Mutational analysis of a nanobody designed against ribosomal protein uL18

The target is the bacterial large ribosomal subunit protein uL18, with the sequence: MVNKKSRAEVRMKKHRRMRNRFSGTAERPRLAVFRSNNHMYAQVIDDTVGNTIVSASTLQKDVKAELEKTNNVDAAAHLGTVIAKRALEKGITTVVFDRGGYIYQGKIKALADAAREAGLDF

The starting nanobody, numbered sequentially like the target, is: EVQLVESGGRLVRTGGSLRLSCAASGRTSGIYFQGWFRQAPGKEREVVAAIALRLGFTWHADFVKGRFTISRDNAKNTVYLQMNSLKPEDTAVYYCAARQRKDEDRSETYWGQGTQVTVSS

This is the structural model for those sequences.
Amino acid sequence: MVNKKSRAEVRMKKHRRMRNRFSGTAERPRLAVFRSNNHMYAQVIDDTVGNTIVSASTLQKDVKAELEKTNNVDAAAHLGTVIAKRALEKGITTVVFDRGGYIYQGKIKALADAAREAGLDF
Amino acid sequence: EVQLVESGGRLVRTGGSLRLSCAASGRTSGIYFQGWFRQAPGKEREVVAAIALRLGFTWHADFVKGRFTISRDNAKNTVYLQMNSLKPEDTAVYYCAARQRKDEDRSETYWGQGTQVTVSS
């Protein structure tokens, strides 16, 4: 018996619909973002071959070393900067932003703003 | 509006050096990224080097590392590309680009007209 869907299930369903509308290529890969309770994750993905070109997360030691907390707006901005730098190191300057079914505000917005400031076009 | 004007492209010999300039004018407030791209005949435009202005880092493509250096004169709103040890495969039209924050969710990319660099054997 299921009386209502979890927030994770609702978000996954919304994300699947958006994924059908957005796909990354080698020339314009997909910047995908995810959140857990304590951490944030970002990937730059070529969907034509299913390849993650670069990734970053607040679990990574070098990312975490610059942070007091891993789950706030400042952490999101830092992660946005890191993923953008890693993308540039691979020659990627233009992406399709996939906000993972999250609302464009708070941490998601902070990540996106920082990624743009670091040089990604989306 | 932002206007970008490249200069410095010309014919040079293999092993030679060349410095490209890109002056930005107009409403330049909010520019946060400047870079050099190039496009050779029959090829797609590719990024050569870039500066993230607020973050203060520069980046160079692997195919030009050790040979090209991007730099910026903040007072003149001008970005440079110093090109050393030039090879025939560096022959291309070189374009300057700048990205400007327009509002919370929107940025625009501006391009110069391009400057031709030709490297002869």
């Amino acid at each position: 018996m299921v009386n209502k869907k979890s927030r994770a299930e609702v978000r996954m369903k919304k994300h699947r619909r958006m994924r059908n509308r957005f796909s990354g290529t080698a020339e314009r890969p997909r910047l995908a973002v995810f959140r857990s309770n304590n951490h944030m994750y970002a990937q730059v993905i070529d969907d034509t071959v299913g390849n993650t070109i670069v990734s970053a997360s607040t679990l990574q030691k070098d990312v975490k070393a610059e942070l007091e907390k891993t789950n706030n707006v400042d952490a999101a901005a830092h992660l946005g900067t890191v993923i953008a730098k890693r993308a540039l190191e691979k020659g990627i300057t233009t992406v399709v932003f996939d906000r993972g079914g999250y609302i464009y505000q708070g941490k998601i917005k902070a990540l996106a703003d920082a990624a743009r400031e670091a040089g990604l076009d989306f | 509006e932002v206007q970008l004007v490249e200069s410095g492209g010309r014919l040079v010999r293999t092993g030679g050096s060349l410095r490209l300039s890109c002056a930005a004018s107009g409403r330049t407030s909010g520019i946060y990224f400047q870079g050099w791209f190039r496009q050779a005949p029959g090829k797609e435009r590719e990024v050569v080097a870039a500066i993230a202005l607020r973050l203060g880092f520069t980046w160079h493509a692997d195919f030009v590392k050790g040979r090209f250096t991007i730099s910026r004169d903040n007072a003149k709103n001008t970005v440079y590309l110093q090109m050393n040890s030039l090879k025939p495969e560096d022959t291309a039209v070189y374009y300057c680009a700048a990205r400007q924050r327009k509002d919370e969710d929107r940025s625009e990319t501006y391009w110069g007209q391009g400057t031709q660099v030709t490297v002869s054997s």

All structures, and all gains and losses in binding, are computational estimates rather than measurements.

Following Arg54→Gly and Arg101→Tyr in the binder, the first design shows impaired predicted binding. In the parent, the best design so far, Arg54 of CDR2 and Arg101 of CDR3 both form salt bridges with target Glu117, and Arg101 also pairs with target Asp113. The mutant cannot be placed reliably, but removing positive charge opposite this acidic helix is a plausible cause. The parent is kept.

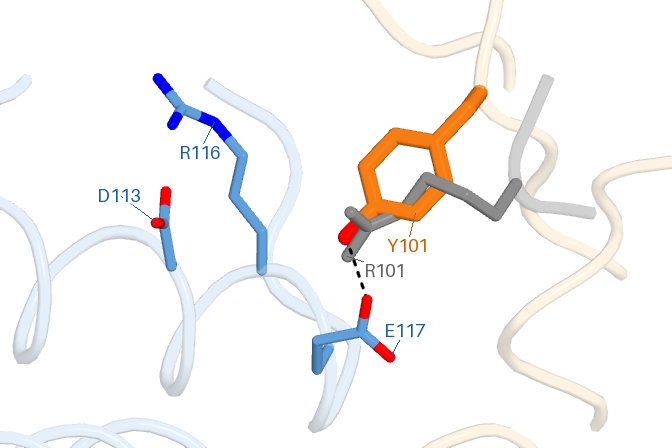
Arg101→Tyr beside target Asp113, Arg116 and Glu117, with the old side chain gray, the new one orange and target residues blue. In every panel, a dashed line is a polar contact in that particular model; a bond that most other predictions lack is treated as absent in the text.

It seems that Ala52→Ser, Arg99→Ser and Arg101→Asp, when placed in the parent, are unfavorable to modelled binding. Ala52 of CDR2 originally rests on target Ala118, while Arg99 of CDR3 hydrogen-bonds to target Thr93 and the Gly119 backbone. The new contacts are uncertain, but serine probably lacks the reach of Arg99, and Asp101 would face acidic target residues. The mutations are discarded.

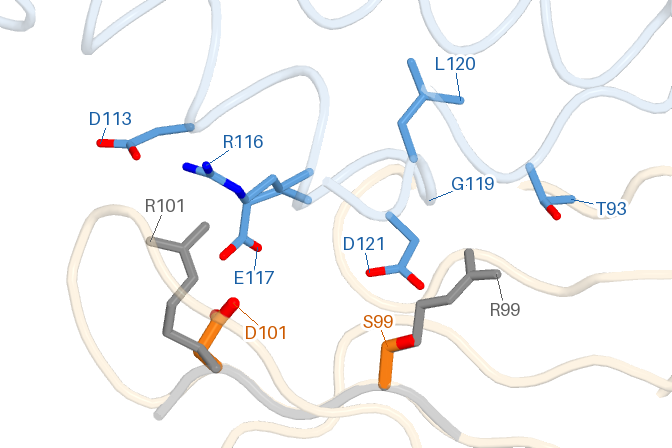
Arg99→Ser and Arg101→Asp, overlaid on the parent's pose, with target Thr93, Asp113, Glu117 and Gly119.

With Ala52→Trp and Leu55→His, the binder is expected to bind less tightly. Both parent residues lie in CDR2 and touch target Ala118, with Leu55 also meeting target Glu117. No dependable arrangement emerges for the mutant. Tryptophan may crowd a space that fits a methyl group, and histidine is more polar than the leucine it replaces. The parent stands.

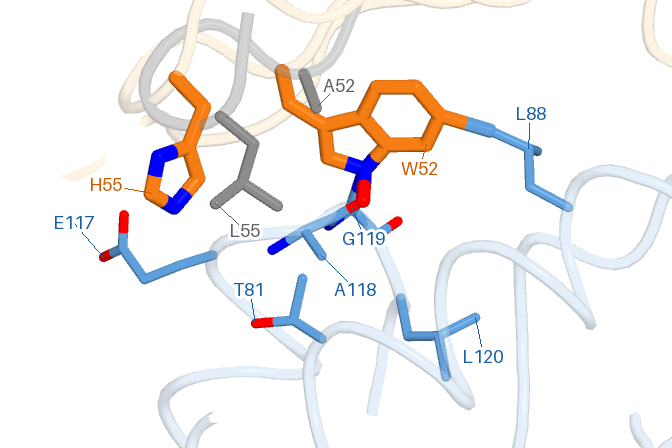
Ala52→Trp and Leu55→His near target Leu88, Glu117 and Ala118.

Leu55→Val with Trp59→Lys can be thought of as a predicted downgrade to binding. Trp59 of CDR2 lies across target Leu88, Glu89 and Gly91 and hydrogen-bonds to the Leu88 backbone. Lysine trades that broad ring for a flexible, charged chain, and valine shortens the side chain facing target Ala118. Either could be responsible, as the mutant's position is unresolved, and neither is kept.

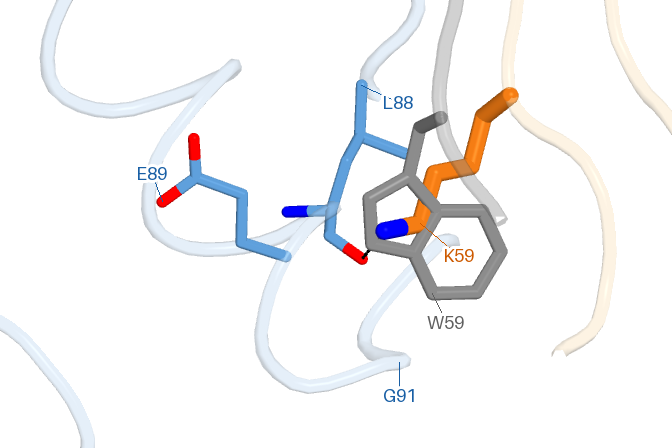
Trp59→Lys with target Leu88, Glu89 and Gly91.

Following Tyr32→Lys, Asp105→Tyr and Ser107→Glu, the complex shows impaired computed binding. Tyr32 of CDR1 lies against target Arg116 and Glu117 in the parent. In CDR3, Asp105 only grazes target Tyr104 and Arg116, and Ser107 only brushes the latter. Loss of the Tyr32 ring's packing may matter, although without a trustworthy mutant structure this remains conjecture. The starting design is still the parent.

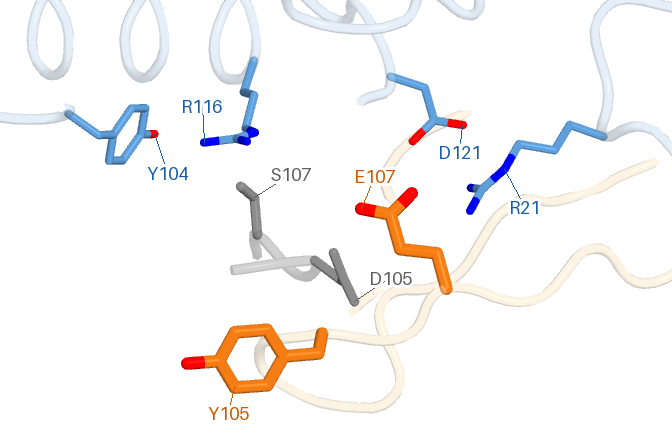
Asp105→Tyr and Ser107→Glu near target Tyr104, Arg116 and Asp121.

Gly30→Ser and Asp105→Glu, when placed in the parent, seem favorable to predicted binding. Position 30 in CDR1 makes no lasting target contact before or after. Glu105, one methylene longer than aspartate, now settles against target Tyr104 and makes a backbone hydrogen bond with target Arg116. The extra reach probably explains the gain, although Ser30 could act indirectly and binder Arg101 now sits near the similarly charged target Arg116. This design becomes the parent.

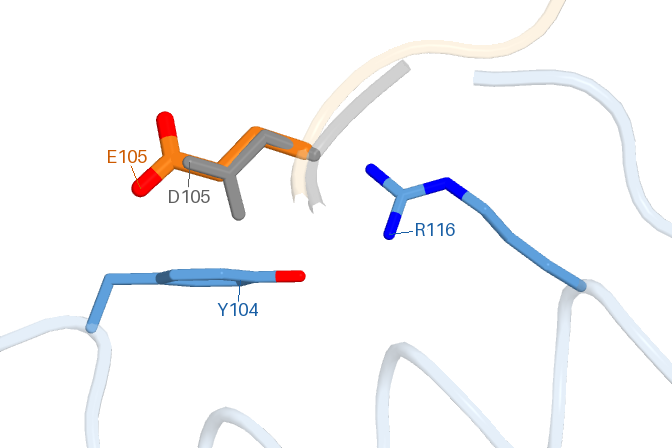
Asp105→Glu with target Tyr104 and Arg116.

With Arg101→Gln and Thr109→Ile, the binder is expected to bind far less tightly. Of these CDR3 residues, Arg101 forms a salt bridge with target Asp113 and Thr109 hydrogen-bonds to target Asp121. The mutant has no reliable placement, but glutamine cannot form a salt bridge and isoleucine has no hydroxyl. Any relief of repulsion from target Arg116 appears insufficient, and both mutations are dropped.

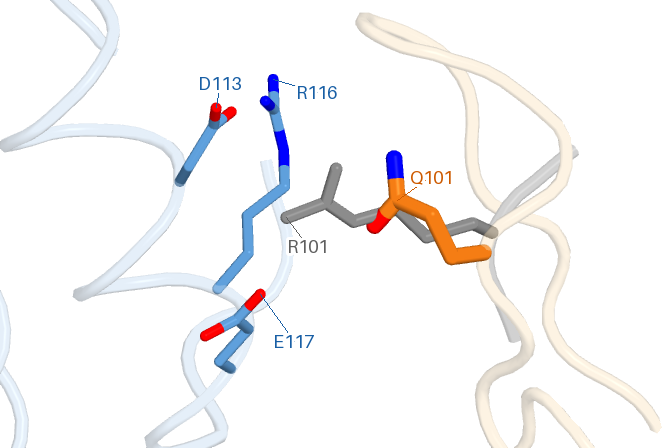
Arg101→Gln with target Asp113, Arg116 and Glu117.

Arg54→Pro, Arg99→Ser and Ser107→Asn amount to a large downgrade in modelled binding. In the parent, Arg54 leans on target Glu117, Arg99 bonds to the target Gly119 backbone and pairs with Asp121, and Ser107 is peripheral. How the mutant would dock is unclear. Serine presumably forfeits the interactions of Arg99, while proline may distort CDR2. The parent is retained.

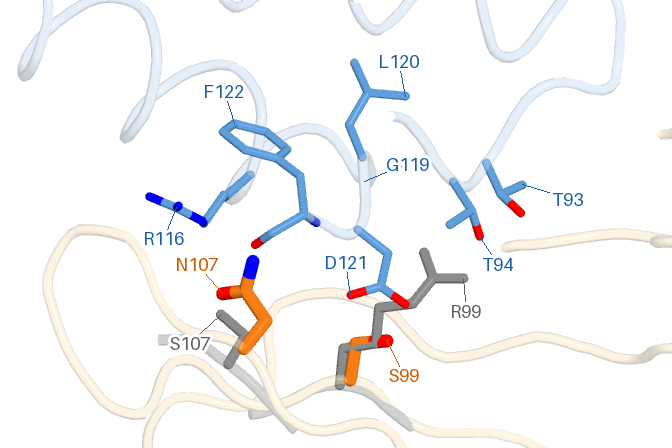
Arg99→Ser and Ser107→Asn, overlaid on the parent's pose, with target Thr93, Arg116, Gly119 and Asp121.

Following Tyr32→Arg, Phe57→Arg and Glu104→Asp, the complex shows severely impaired predicted binding. The parent's Tyr32 touches target Arg116, Phe57 of CDR2 touches target Lys85, and Glu104 of CDR3 touches target Lys109. Although the new geometry is undetermined, both arginines would put positive charge where aromatic rings meet basic residues, and aspartate would shorten the reach toward Lys109. None is carried forward.

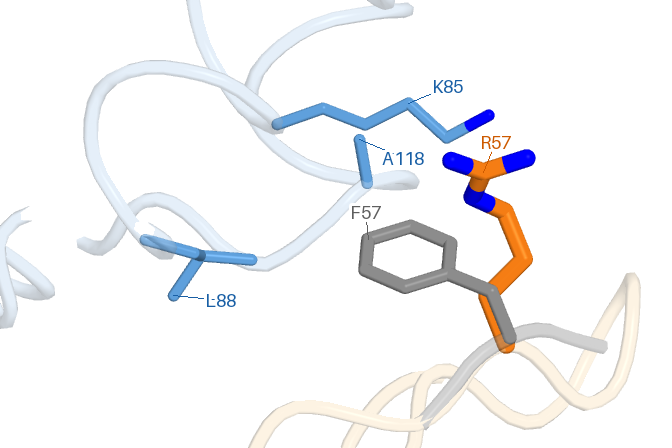
Phe57→Arg, overlaid on the parent's pose, with target Lys85, Leu88 and Ala118.

It seems that Phe33→Met, Arg54→Asn and Glu104→Gln, when placed in the parent, are strongly unfavorable to computed binding. Phe33 of CDR1 covers target Gly119, whose lack of a side chain lets a flat ring approach the backbone. The other mutations remove charges complementary to target Glu117 and Lys109, respectively. Any of these losses could contribute, and no credible complex is available to distinguish them. The parent is unchanged.

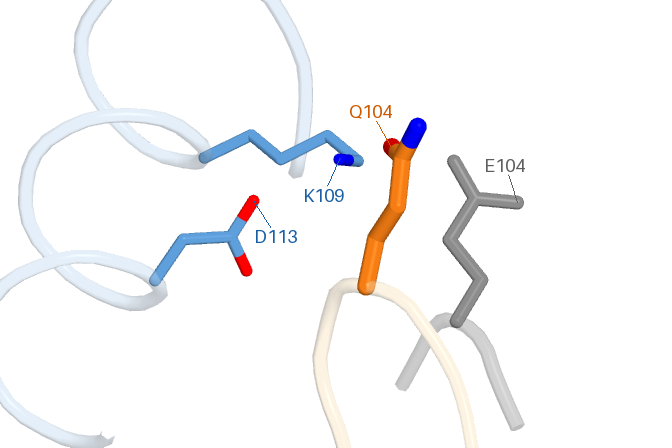
Glu104→Gln, overlaid on the parent's pose, with target Lys109 and Asp113.

With Leu55→Phe, Arg99→His and Arg101→Pro, the binder is expected to bind much less tightly. The design removes the arginines that pair with target Asp121 and Asp113 and enlarges the residue against target Ala118. Its own contacts cannot be assigned, but lost charge pairing is a likely cause, perhaps compounded by proline constraining CDR3. It is set aside.

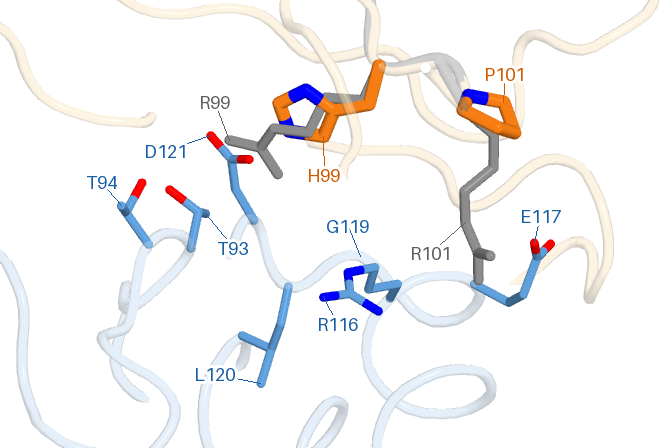
Arg99→His and Arg101→Pro, overlaid on the parent's pose, with target Thr93, Glu117, Gly119 and Asp121.

Ile51→Ser, Leu55→Arg and Trp59→Asn, all in CDR2, can be regarded as a predicted upgrade to binding. Position 51 has no persistent target contact in either form. Arg55 exchanges leucine's contact with target Ala118 for packing against Ala114 and Glu117 and a salt bridge to the latter. Asn59 hydrogen-bonds to the backbone of target Lys85, where tryptophan had rested on Leu88.

Elsewhere, binder Phe57 reaches target Thr81, framework Phe37 meets target Thr93, and framework Asp62 forms a main-chain hydrogen bond with target Glu89, while binder Thr109 loses its bond to target Asp121. The smaller residue at 59 may let the framework approach more closely, though no mutation is tested alone. All three pass into the new parent.

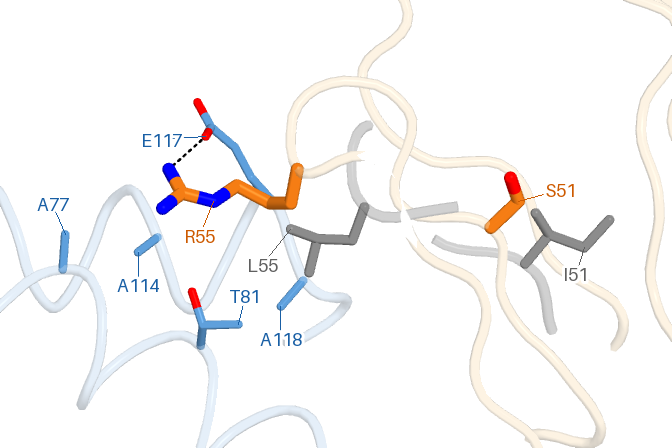
Leu55→Arg and Ile51→Ser with target Thr81, Ala114, Glu117 and Ala118.

Following Tyr32→His and Phe33→Asn, the complex shows impaired modelled binding. His32 keeps tyrosine's contact with target Arg116 but not with Glu117, and Asn33 hydrogen-bonds to the target Glu117 backbone instead of covering Gly119. Binder Asp62 also loses a salt bridge with target Lys90, and binder Arg101 approaches the positive target Lys109. The new hydrogen bond and some added CDR2 packing apparently fail to compensate, so the parent stays.

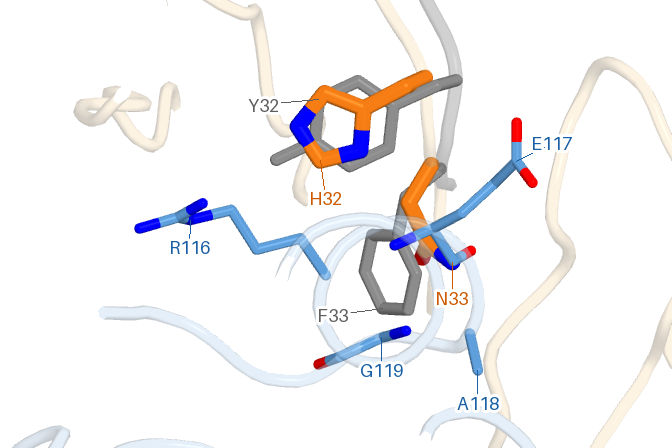
Tyr32→His and Phe33→Asn with target Arg116, Glu117, Ala118 and Gly119.

Tyr32→His and Arg55→Leu, when placed in the parent, appear favorable to predicted binding. His32 here touches only target Glu117, and Leu55 gives up the salt bridge to lie against target Glu117 and Ala118. Framework Val47 gains a main-chain hydrogen bond with target Gly91 and packing against Ile92, and binder Arg99 bonds to target Thr93, although binder Arg54 loses its packing on Glu117. Since His32 also occurs in the preceding design, Phe33→Asn is the likelier cause of that loss. The Arg55 salt bridge, meanwhile, seems dispensable. This design becomes the parent.

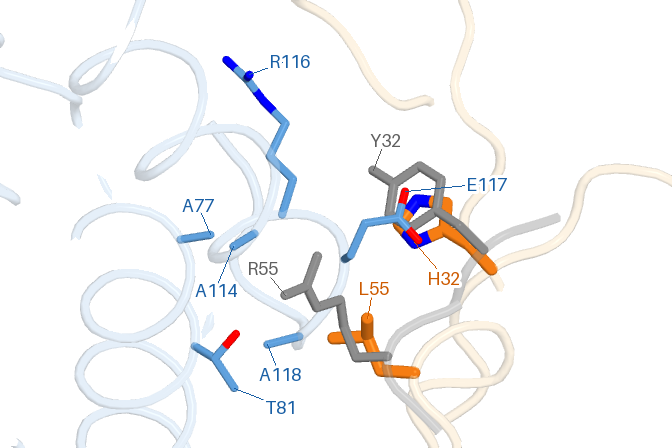
Arg55→Leu and Tyr32→His with target Ala114, Arg116, Glu117 and Ala118.

With His32→Tyr, Ala52→Ser and Asn59→Trp, the binder is expected to bind far less tightly. Tyr32 regains target Arg116, Ser52 swaps packing on target Ala118 for a hydrogen bond to the Glu117 backbone, and Trp59 covers target Leu88 and Glu89 without asparagine's bond to Lys85. These local contacts look reasonable, but binder Val47 loses its bond to target Gly91 and its contact with Ile92. Bulk at 59 may hold the framework away, though Ser52 could also shift the fit. The parent is kept.

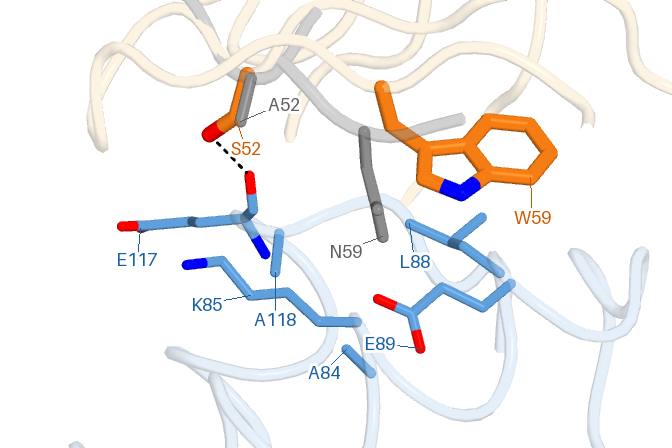
Asn59→Trp and Ala52→Ser with target Lys85, Leu88, Glu89, Glu117 and Ala118.

Leu55→Val with Thr109→Asp represents a large downgrade in computed binding. In the parent, Leu55 lies against target Glu117 and Ala118, while Thr109 only skims target Asp121. The mutant yields no convincing complex, but the shorter, β-branched valine may pack less well, and aspartate may be repelled by Asp121. Neither mutation is adopted.

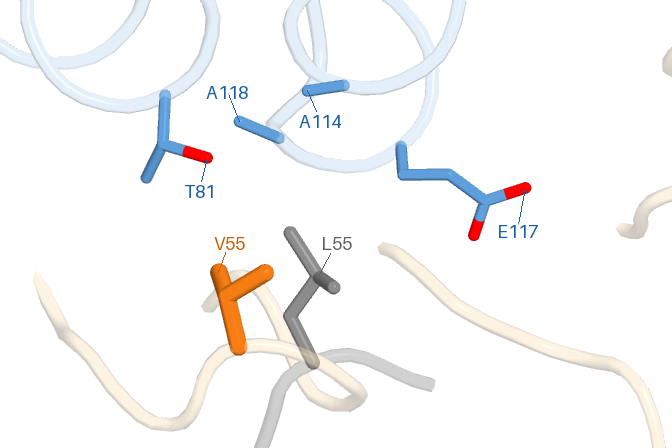
Leu55→Val with target Thr81, Ala114, Glu117 and Ala118.

The best design overall carries Gly30→Ser, Tyr32→His, Ile51→Ser, Trp59→Asn and Asp105→Glu, with leucine restored at 55. It is predicted to bind far better than the starting nanobody, through an interface modelled with moderate confidence. Its sequence is: EVQLVESGGRLVRTGGSLRLSCAASGRTSSIHFQGWFRQAPGKEREVVAASALRLGFTNHADFVKGRFTISRDNAKNTVYLQMNSLKPEDTAVYYCAARQRKDEERSETYWGQGTQVTVSS

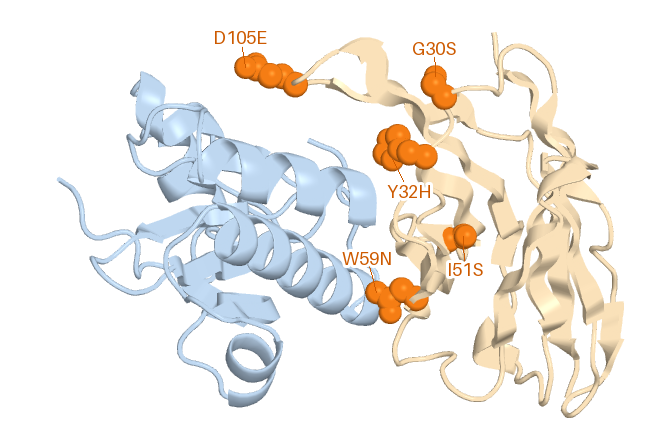
The whole final complex, with the target pale blue, the binder pale orange and side chains that differ from the start as orange spheres.

Because every design combines mutations, the preferences of individual positions are inferences. The predictions favor long, basic binder side chains opposite the target's acidic helix, with Arg101 pairing with Asp113 and Glu117, and Arg54 with Glu117. They also favor Arg99, which reaches target Thr93, Gly119 and Asp121, and glutamates at binder positions 104 and 105, against target Lys109 and Tyr104.

Around target Ala118 and Gly119, the predictions favor close nonpolar packing from binder Phe33, Ala52, Leu55 and Phe57, with a ring such as histidine at 32 beside target Glu117. A compact, polar asparagine is preferred at 59, where it bonds to the target Lys85 backbone and may leave room for framework Phe37, Val47 and Asp62 to engage the target from Leu88 to Thr93. The changes to avoid are those that accompany predicted losses: replacing Arg54, Arg99 or Arg101, removing the ring at 33, placing lysine or arginine at 32 or arginine at 57, enlarging Ala52, shortening Leu55 to valine, restoring tryptophan at 59, and setting an acidic residue at 109 beside target Asp121.